A tryptophan, set between a phenylalanine and a leucine in a loop, was the most distinctive feature of this site on the S-protein homolog from Liquidambar formosana. The binder was a nanobody, and each round made one or more changes to the best design so far, the baseline. The structures and outcomes described here were all predictions, with no binding measurements behind them.

Target sequence: MGPWHGYVLFFLLALSLTQSSVTASIFRKKHHVFIENGLDNYTLQAHCKSKDDDLGLHAIPPKGLFQWHFYGNFWLTTLFFCNTWWHSGQRVFDVYDMRNRELCNYCNYADCHWRAANDGVYLYNYENSSYMKMYEWVK

Starting nanobody: EVQLVESGGGLVQAGESLRLSCAASGSVGEILVAGWYRQPPGKQREGVAAISSGRLINYAESVKGRFAISKANAKNTVYLQMNSLRPEDTAVYYCKVLIGDVDYWGQGTQVTVSS

This is the structural model for those sequences.
């Protein structure tokens, strides 16, 4: 990409500002997922994957964190899910789904921070700066 | 059922502009993702631009800085502004929208850019 692309992009962004509620373009936005183990002295097992990536099995110690980043696919439909389990429970759930506007809003269209607790699975909600229980464990 | 109506294609000279429109009609719920792909002569289809119901937009590298995707939610319409057109932009352009779990495609509109 040469200076020409930067110059033309700047011009086109000015044109798009005459449209209704258009925010600035986001090219190749990096997204993060965090899986935090907030269990009371238990190891959390997590196996996370998408269509194209298998992140493998991770044993997350108490107070530990597993994280990764990715760039969305061209059609903005990238989905990661995790199978999580520990001594007292299991849950399979979507940890990032670019098609899920409600989830993406909680994650501020950037970072989804999940925390396992003894009573369920929580997601950090950037809209109100608090953790929100999303799932119960399945025994 | 959802139907897509594409318009705005045609024959233009290099350096000129075109604006494509894709209007969705029928039992249209929330459009989760909308975009455009194209099929150049003798080549496979390739993505051109995509826009989400939220704040995310993606472009093919070859069109960054020249093309702009936008949407008018009240009209269920997606636009592709194509500036500084080149002969290699010659292709059939197809609109694609995702509603629920179902992808819908337009019939395609021809864009031909002469040198």
């Amino acid at each position: 990409m040469g200076p020409w692309h930067g110059y033309v992009l700047f011009f086109l962004l000015a044109l798009s500002l005459t449209q209704s509620s258009v925010t600035a373009s986001i090219f190749r936005k990096k997204h993060h997922v965090f899986i935090e183990n907030g269990l009371d002295n238990y190891t959390l097992q997590a196996h996370c994957k998408s269509k194209d990536d298998d992140l493998g099995l991770h044993a997350i110690p108490p107070k530990g964190l597993f994280q990764w980043h990715f760039y969305g696919n061209f059609w903005l439909t990238t989905l990661f899910f995790c199978n999580t389990w520990w001594h007292s429970g299991q849950r399979v759930f979507d940890v990032y789904d670019m098609r899920n506007r409600e989830l993406c809003n909680y994650c501020n269209y950037a970072d989804c921070h999940w925390r396992a607790a003894n009573d369920g699975v929580y997601l950090y909600n950037y809209e109100n700066s608090s953790y929100m229980k999303m799932y119960e464990w399945v025994k | 059922e959802v139907q897509l109506v594409e318009s705005g294609g045609g024959l233009v000279q290099a350096g000129e502009s075109l604006r494509l429109s894709c209007a969705a009609s029928g039992s249209v719920g929330e459009i989760l993702v909308a975009g455009w792909y194209r099929q150049p002569p003798g080549k496979q289809r390739e993505g051109v631009a995509a826009i989400s119901s939220g704040r995310l937009i993606n472009y093919a590298e070859s069109v960054k800085g020249r093309f702009a995707i936008s949407k008018a939610n009240a009209k269920n319409t997606v636009y592709l502004q194509m500036n500084s057109l080149r002969p290699e932009d010659t292709a059939v352009y197809y609109c694609k929208v995702l509603i629920g779990d179902v992808d819908y495609w337009g019939q395609g509109t021809q864009v031909t850019v002469s040198s």

Numbering runs sequentially along each chain and follows no antibody scheme. At the start, that tryptophan, the target's W75, lay against the nanobody's Y37, A50 and K96. In CDR2, L56 rested on the target's H31, L76 and Y109, while N58 and R55 hydrogen-bonded to the target's F74 backbone and N108, respectively. E30 in CDR1 formed a salt bridge with the target's R101, and L98 in CDR3 leaned on the target's R99.

## Round 1: positions 33, 52 and 59

V33A+S52A+Y59I was predicted to destabilize the complex and was dropped. In CDR2, A52 settled against the target's L76, which serine had only grazed, but I59 gave up the tyrosine's packing against the target's F27. In CDR1, A33 reached even less of the target than valine had. Nearby, S53 gained hydrogen bonds to the target's M98 and Y109, while R55 lost its bond to the target's N108 backbone and L56 left the target's H31. The lost aromatic contact may have mattered, though no change was tested separately.

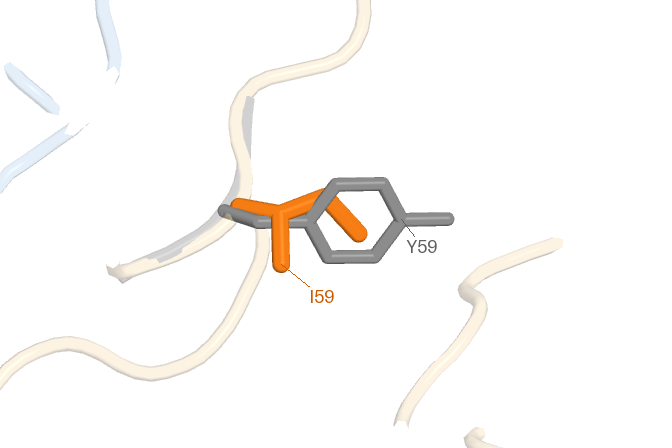
Y59I, with the old binder laid onto the new pose, the old side chain gray and the new one orange; target residues, blue in close-ups, are too distant to be drawn here. Dashes in these pictures mark polar contacts in a single prediction; the description keeps to bonds found in a majority of the models.

## Round 2: position 96

K96W, in CDR3, was expected to hurt, so the baseline stayed. Like the lysine, the new tryptophan lay against the target's W75, but the nanobody shifted, bringing its R55 onto the target's Y109. A rigid indole may have been harder to accommodate than a flexible lysine; the contacts alone did not explain the result.

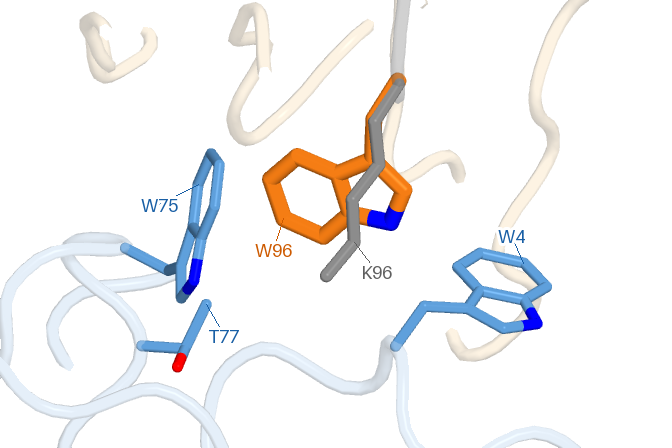
K96W beside the target's W4, W75 and T77, with the old binder laid onto the new pose.

## Round 3: positions 51, 53 and 54

With I51M+S53E+G54L, all in CDR2, the model made the nanobody less likely to bind, and the set was discarded. Where serine and glycine had made only glancing contact, E53 formed a salt bridge with the target's R101 and L54 lay on the target's Y109. M51, like isoleucine, just brushed the target's L76. However, the pose moved, taking A50 off that leucine and breaking R55's hydrogen bonds to the target's N108. The new contacts apparently did not repay the disturbance.

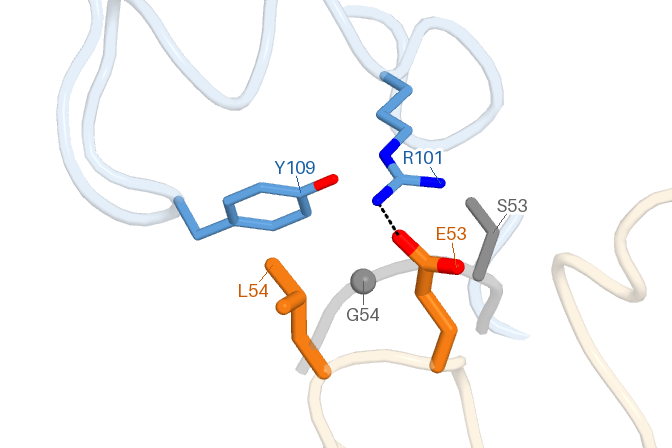
G54L and S53E with the target's R101 and Y109.

## Round 4: positions 28, 30 and 52

V28I+E30D+S52A was computed to be unfavorable and was not kept. In CDR1, position 28 had no lasting contact either way, while D30, a methylene shorter than glutamate, lost the salt bridge and packing with the target's R101. A52 again met the target's L76. The pose shifted, and as in round 1 the nanobody lost contact with the target's H31 and N108 backbone. Giving up the salt bridge with little in return was one plausible cost.

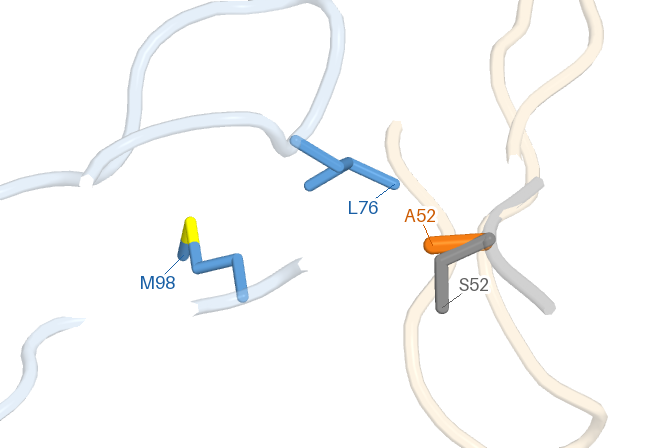
S52A near the target's L76 and M98, with the old binder laid onto the new pose.

## Round 5: positions 35, 59 and 96

G35F+Y59V+K96W was predicted to destabilize the complex severely, leaving the baseline in place. The variant could not be placed reliably, so its contacts were unknown. Previously, Y59 had rested on the target's F27, and K96 on the target's W75, which G35 of CDR1 had skimmed. K96W alone had cost less, implicating the other changes or the combination. A phenyl ring in place of glycine may have filled space that the target's tryptophan needed.

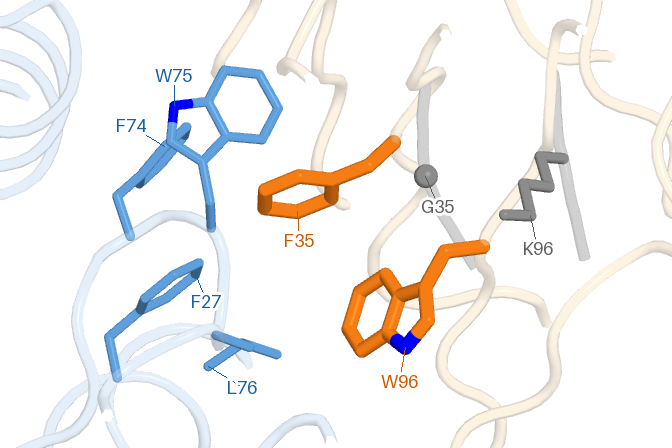
G35F and K96W with the target's F27, F74, W75 and L76.

## Round 6: position 56

The single CDR2 change L56I was computed to be unfavorable, and leucine stayed. Isoleucine kept the contacts with the target's H31, L76 and Y109 and added its M98, but the pose moved and R55 lost its hydrogen bonds to the target's N108. Branching closer to the backbone probably altered how the loop sat, so touching more of the target did not mean a better fit.

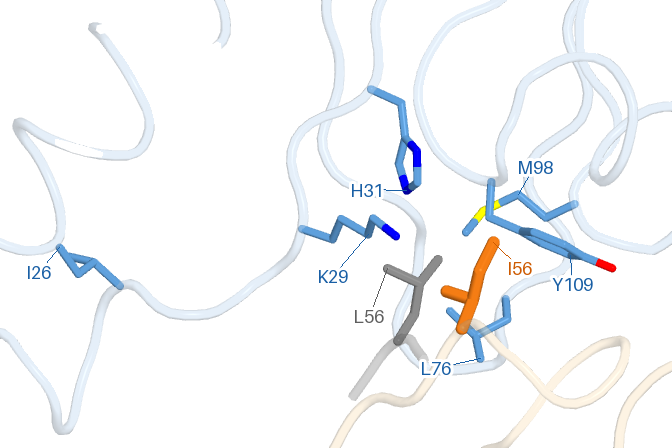
L56I among the target's K29, H31, L76, M98 and Y109.

## Round 7: positions 35, 56 and 98

By the model, G35D+L56V+L98P was far less likely to bind, and it was set aside. No dependable arrangement of the complex emerged. Judging from the baseline, D35 would have put a charge beside the target's W75, and V56 would have shortened the side chain lying on the target's H31, L76 and Y109. P98 replaced the leucine against the target's R99 and would have constrained the CDR3 backbone. Any of these could have contributed.

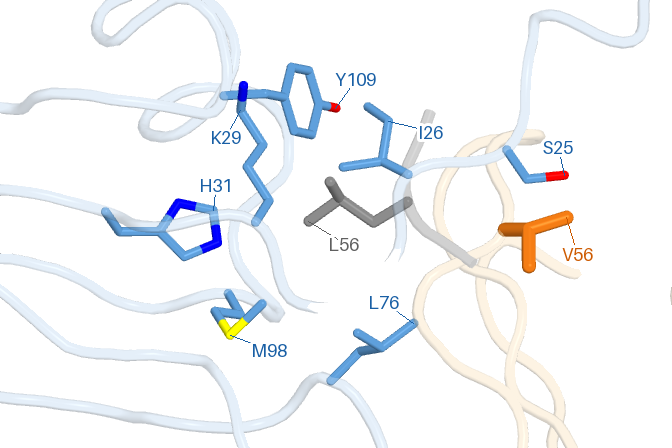
L56V, with the variant laid onto the earlier pose, near the target's H31, L76, M98 and Y109.

## Round 8: positions 35, 52 and 96

G35Q+S52K+K96Q was expected to hurt badly and went no further. Again the new contacts could not be read. Small residues at the edge of the target's W75 and L76 had become long polar ones, and the lysine against that tryptophan was gone. Aromatic, acidic and neutral polar replacements of the nanobody's G35 had now all accompanied large losses, suggesting little room there, although each had come with other changes.

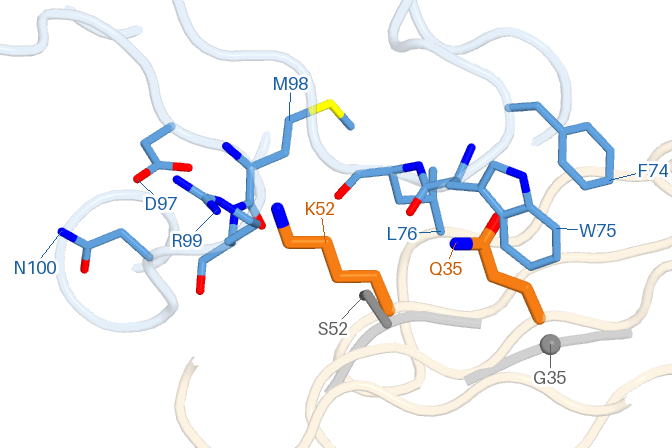
S52K and G35Q, with the variant laid onto the earlier pose, near the target's F74, W75, L76, M98 and R99.

## Round 9: positions 30, 32 and 53

E30D+L32W+S53N was predicted to stabilize the complex and became the baseline. L32 in CDR1 had only grazed the target's R99, whereas W32 spread across the target's R99, R101, C104 and Y109 and hydrogen-bonded to its M98 backbone. An indole suits such a spot, offering a broad face to arginine and tyrosine side chains and an NH to a carbonyl.

N53 added a hydrogen bond to the target's Y109. CDR3 also engaged the target's R99, through a backbone hydrogen bond from D101 and a salt bridge from D103. Together these gains seemed to outweigh the loss of E30's salt bridge and of R55's bonds to the target's N108.

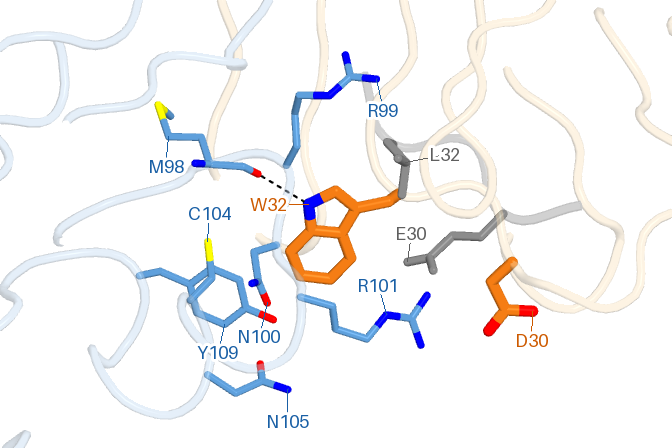
L32W and E30D with the target's M98, R99, R101, C104 and Y109.

## Round 10: positions 30, 32 and 52

D30E+W32L+S52A left the nanobody less likely to bind, by the model, so the round 9 design stood. E30 recovered its salt bridge to the target's R101, and A52 lay on the target's L76 as serine had in the baseline. But L32 scarcely reached the target, and CDR3 lost its hydrogen bond and salt bridge to the target's R99. This suggested that the tryptophan was worth more than the glutamate's ion pair.

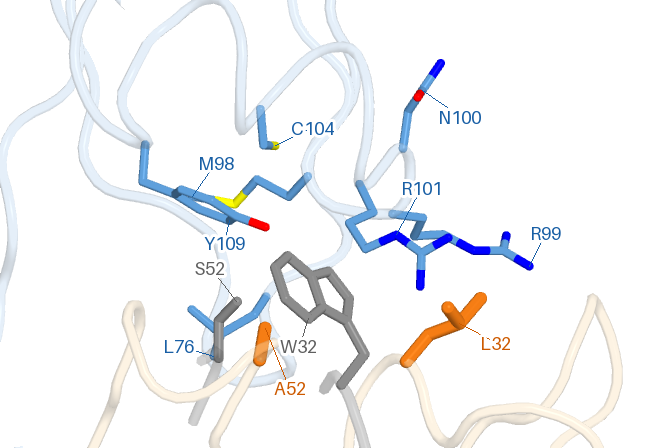
W32L and S52A with the target's L76, M98, R99, R101 and Y109.

## Round 11: position 102

V102P, in CDR3, was expected to hurt and was dropped. Valine had only brushed the target's R99, and proline made no lasting contact, but the neighboring D101 lost its backbone hydrogen bond to that arginine. Proline's ring probably restricted the loop conformation that presented this bond.

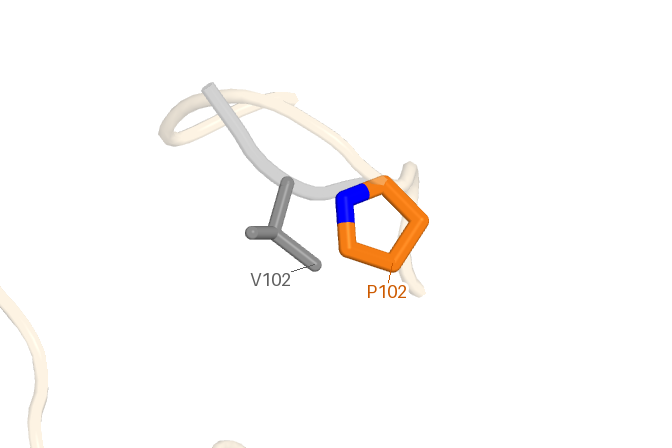
V102P, with the old binder laid onto the new pose and no target residue near enough to draw.

## Round 12: positions 32, 52 and 101

The combination W32Y+S52V+D101T was computed to be unfavorable, and the baseline held. Y32 covered the target's R99, N100, R101 and Y109 and hydrogen-bonded to the last, but lacked the indole's contacts with the target's C104 and M98 backbone. V52 stayed on the target's L76, while T101 lost the bond to the target's R99. Farther away, A50, N58 and K96 lost contacts with the target's F74, N73 and W75, respectively. Tyrosine looked an incomplete substitute for tryptophan, though its share of the loss was uncertain.

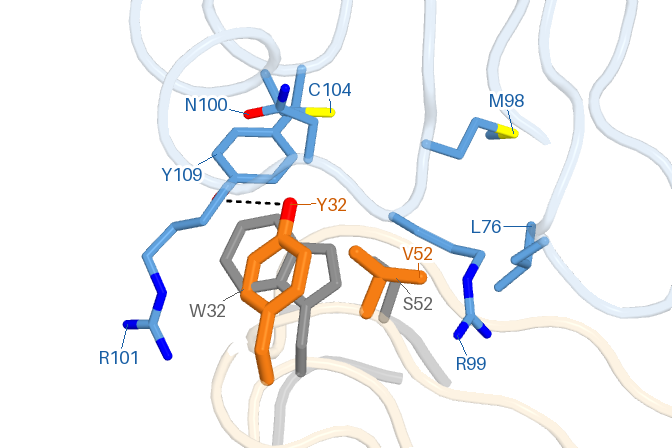
W32Y and S52V with the target's L76, R99, N100, R101 and Y109.

## Round 13: positions 50, 56 and 58

A large destabilization was predicted for A50M+L56D+N58Y, which was discarded. The model found no trustworthy placement. In the baseline, A50 had nestled against the target's F74, W75 and L76, L56 had lain on its K29, H31 and L76, and N58 had hydrogen-bonded to its N73 and F74 backbone. Added bulk, a charge beside the target's leucine and the loss of the amide could each have upset this close fit of CDR2.

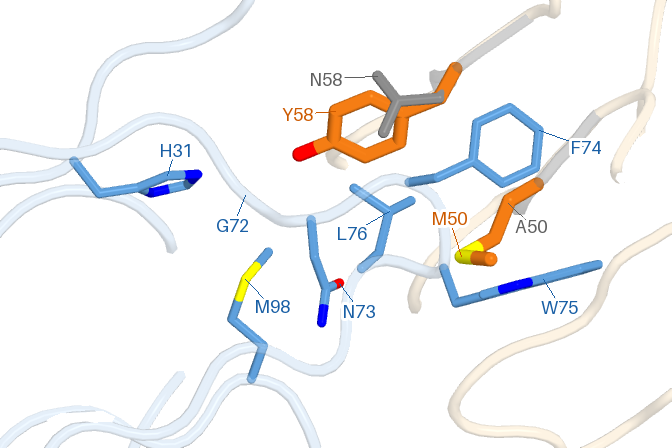
N58Y and A50M, with the variant laid onto the earlier pose, near the target's N73, F74, W75 and L76.

## Round 14: position 33

V33I, in CDR1, was computed to be favorable and was carried forward. Valine had hovered at the edge of the target's W75, L76, T77 and M98; isoleucine, one carbon larger, made solid contact with the target's R99. That extra packing was the likely benefit, and it came despite the loss of A50's contact with the target's F74 and D101's backbone bond to the target's R99.

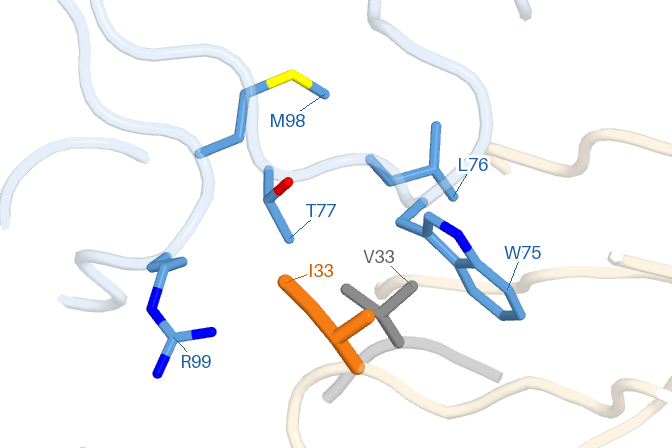
V33I with the target's W75, L76, T77, M98 and R99.

## Round 15: positions 28, 52 and 101

V28I+S52L+D101T was expected to help, and it became the new baseline. Where serine had skimmed the target's L76, L52 bridged the target's L76, M98 and Y109, a nonpolar patch that alanine and valine had not spanned. T101 restored the backbone bond to the target's R99, although the same change had accompanied its loss in round 12. I28 remained without a steady partner. Elsewhere, N53 and R55 engaged the target's Y109, and N58 its L76. The leucine was the most plausible contributor, but it was never tested alone.

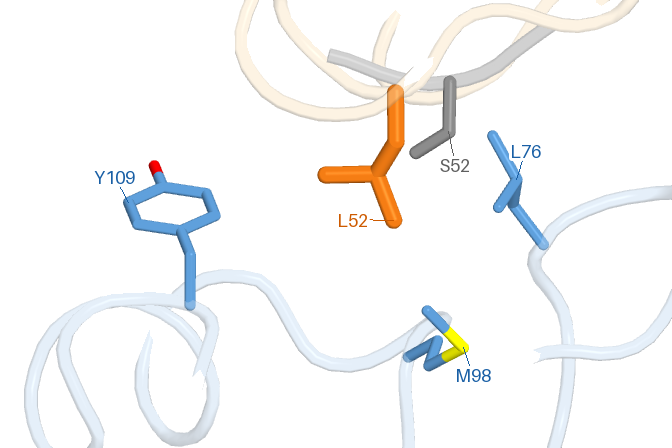
S52L with the target's L76, M98 and Y109.

## Round 16: position 32

W32D made the nanobody far less likely to bind, by the model, and tryptophan was retained. The variant had no reliable binding geometry. A short carboxylate could hardly replace the indole's packing across the target's R99, R101, C104 and Y109, or donate its hydrogen bond to the target's M98 backbone. Even beside arginines, a negative charge appeared to be no substitute for that ring.

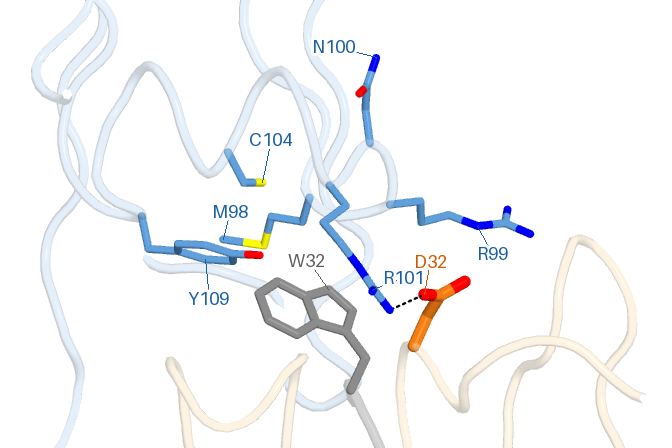
W32D with the target's M98, R99, R101, C104 and Y109.

## The resulting design

The best design came from round 15 and carried V28I+E30D+L32W+V33I+S52L+S53N+D101T. By the model, it was far more likely to bind than the starting nanobody, and its interface was predicted with confidence.

Final sequence: EVQLVESGGGLVQAGESLRLSCAASGSIGDIWIAGWYRQPPGKQREGVAAILNGRLINYAESVKGRFAISKANAKNTVYLQMNSLRPEDTAVYYCKVLIGTVDYWGQGTQVTVSS

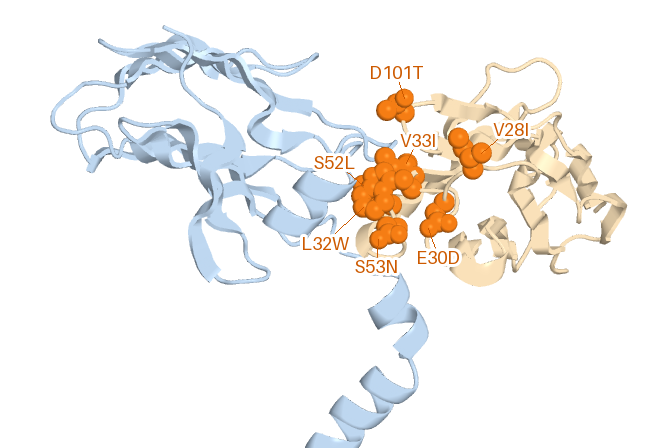
The whole final complex, with the target pale blue, the binder pale orange and the side chains that differ from the start as orange spheres.

## What the target wanted

The predictions favored a binder that held both the target's F74–W75–L76 loop and the surface around its M98, R99 and Y109. The clearest preference was for tryptophan at binder position 32, supplying a broad ring and a hydrogen-bond donor, with isoleucine beside it at 33. Leucine at 52 and asparagine at 53 suited the target's Y109 region, though both arrived with other changes. In CDR3, L98, the backbone of T101 and the acidic D103 met the target's R99.

Around the target's tryptophan loop, the predictions favored what the nanobody already had: an aromatic Y37, a small A50, leucine over isoleucine at 56, the backbone-binding amide of N58, and lysine over tryptophan at 96. They argued against aspartate at 32 and proline at 102 and, less certainly because the changes came in groups, against replacing G35 or bringing bulk to 50 and 58 or charge to 56.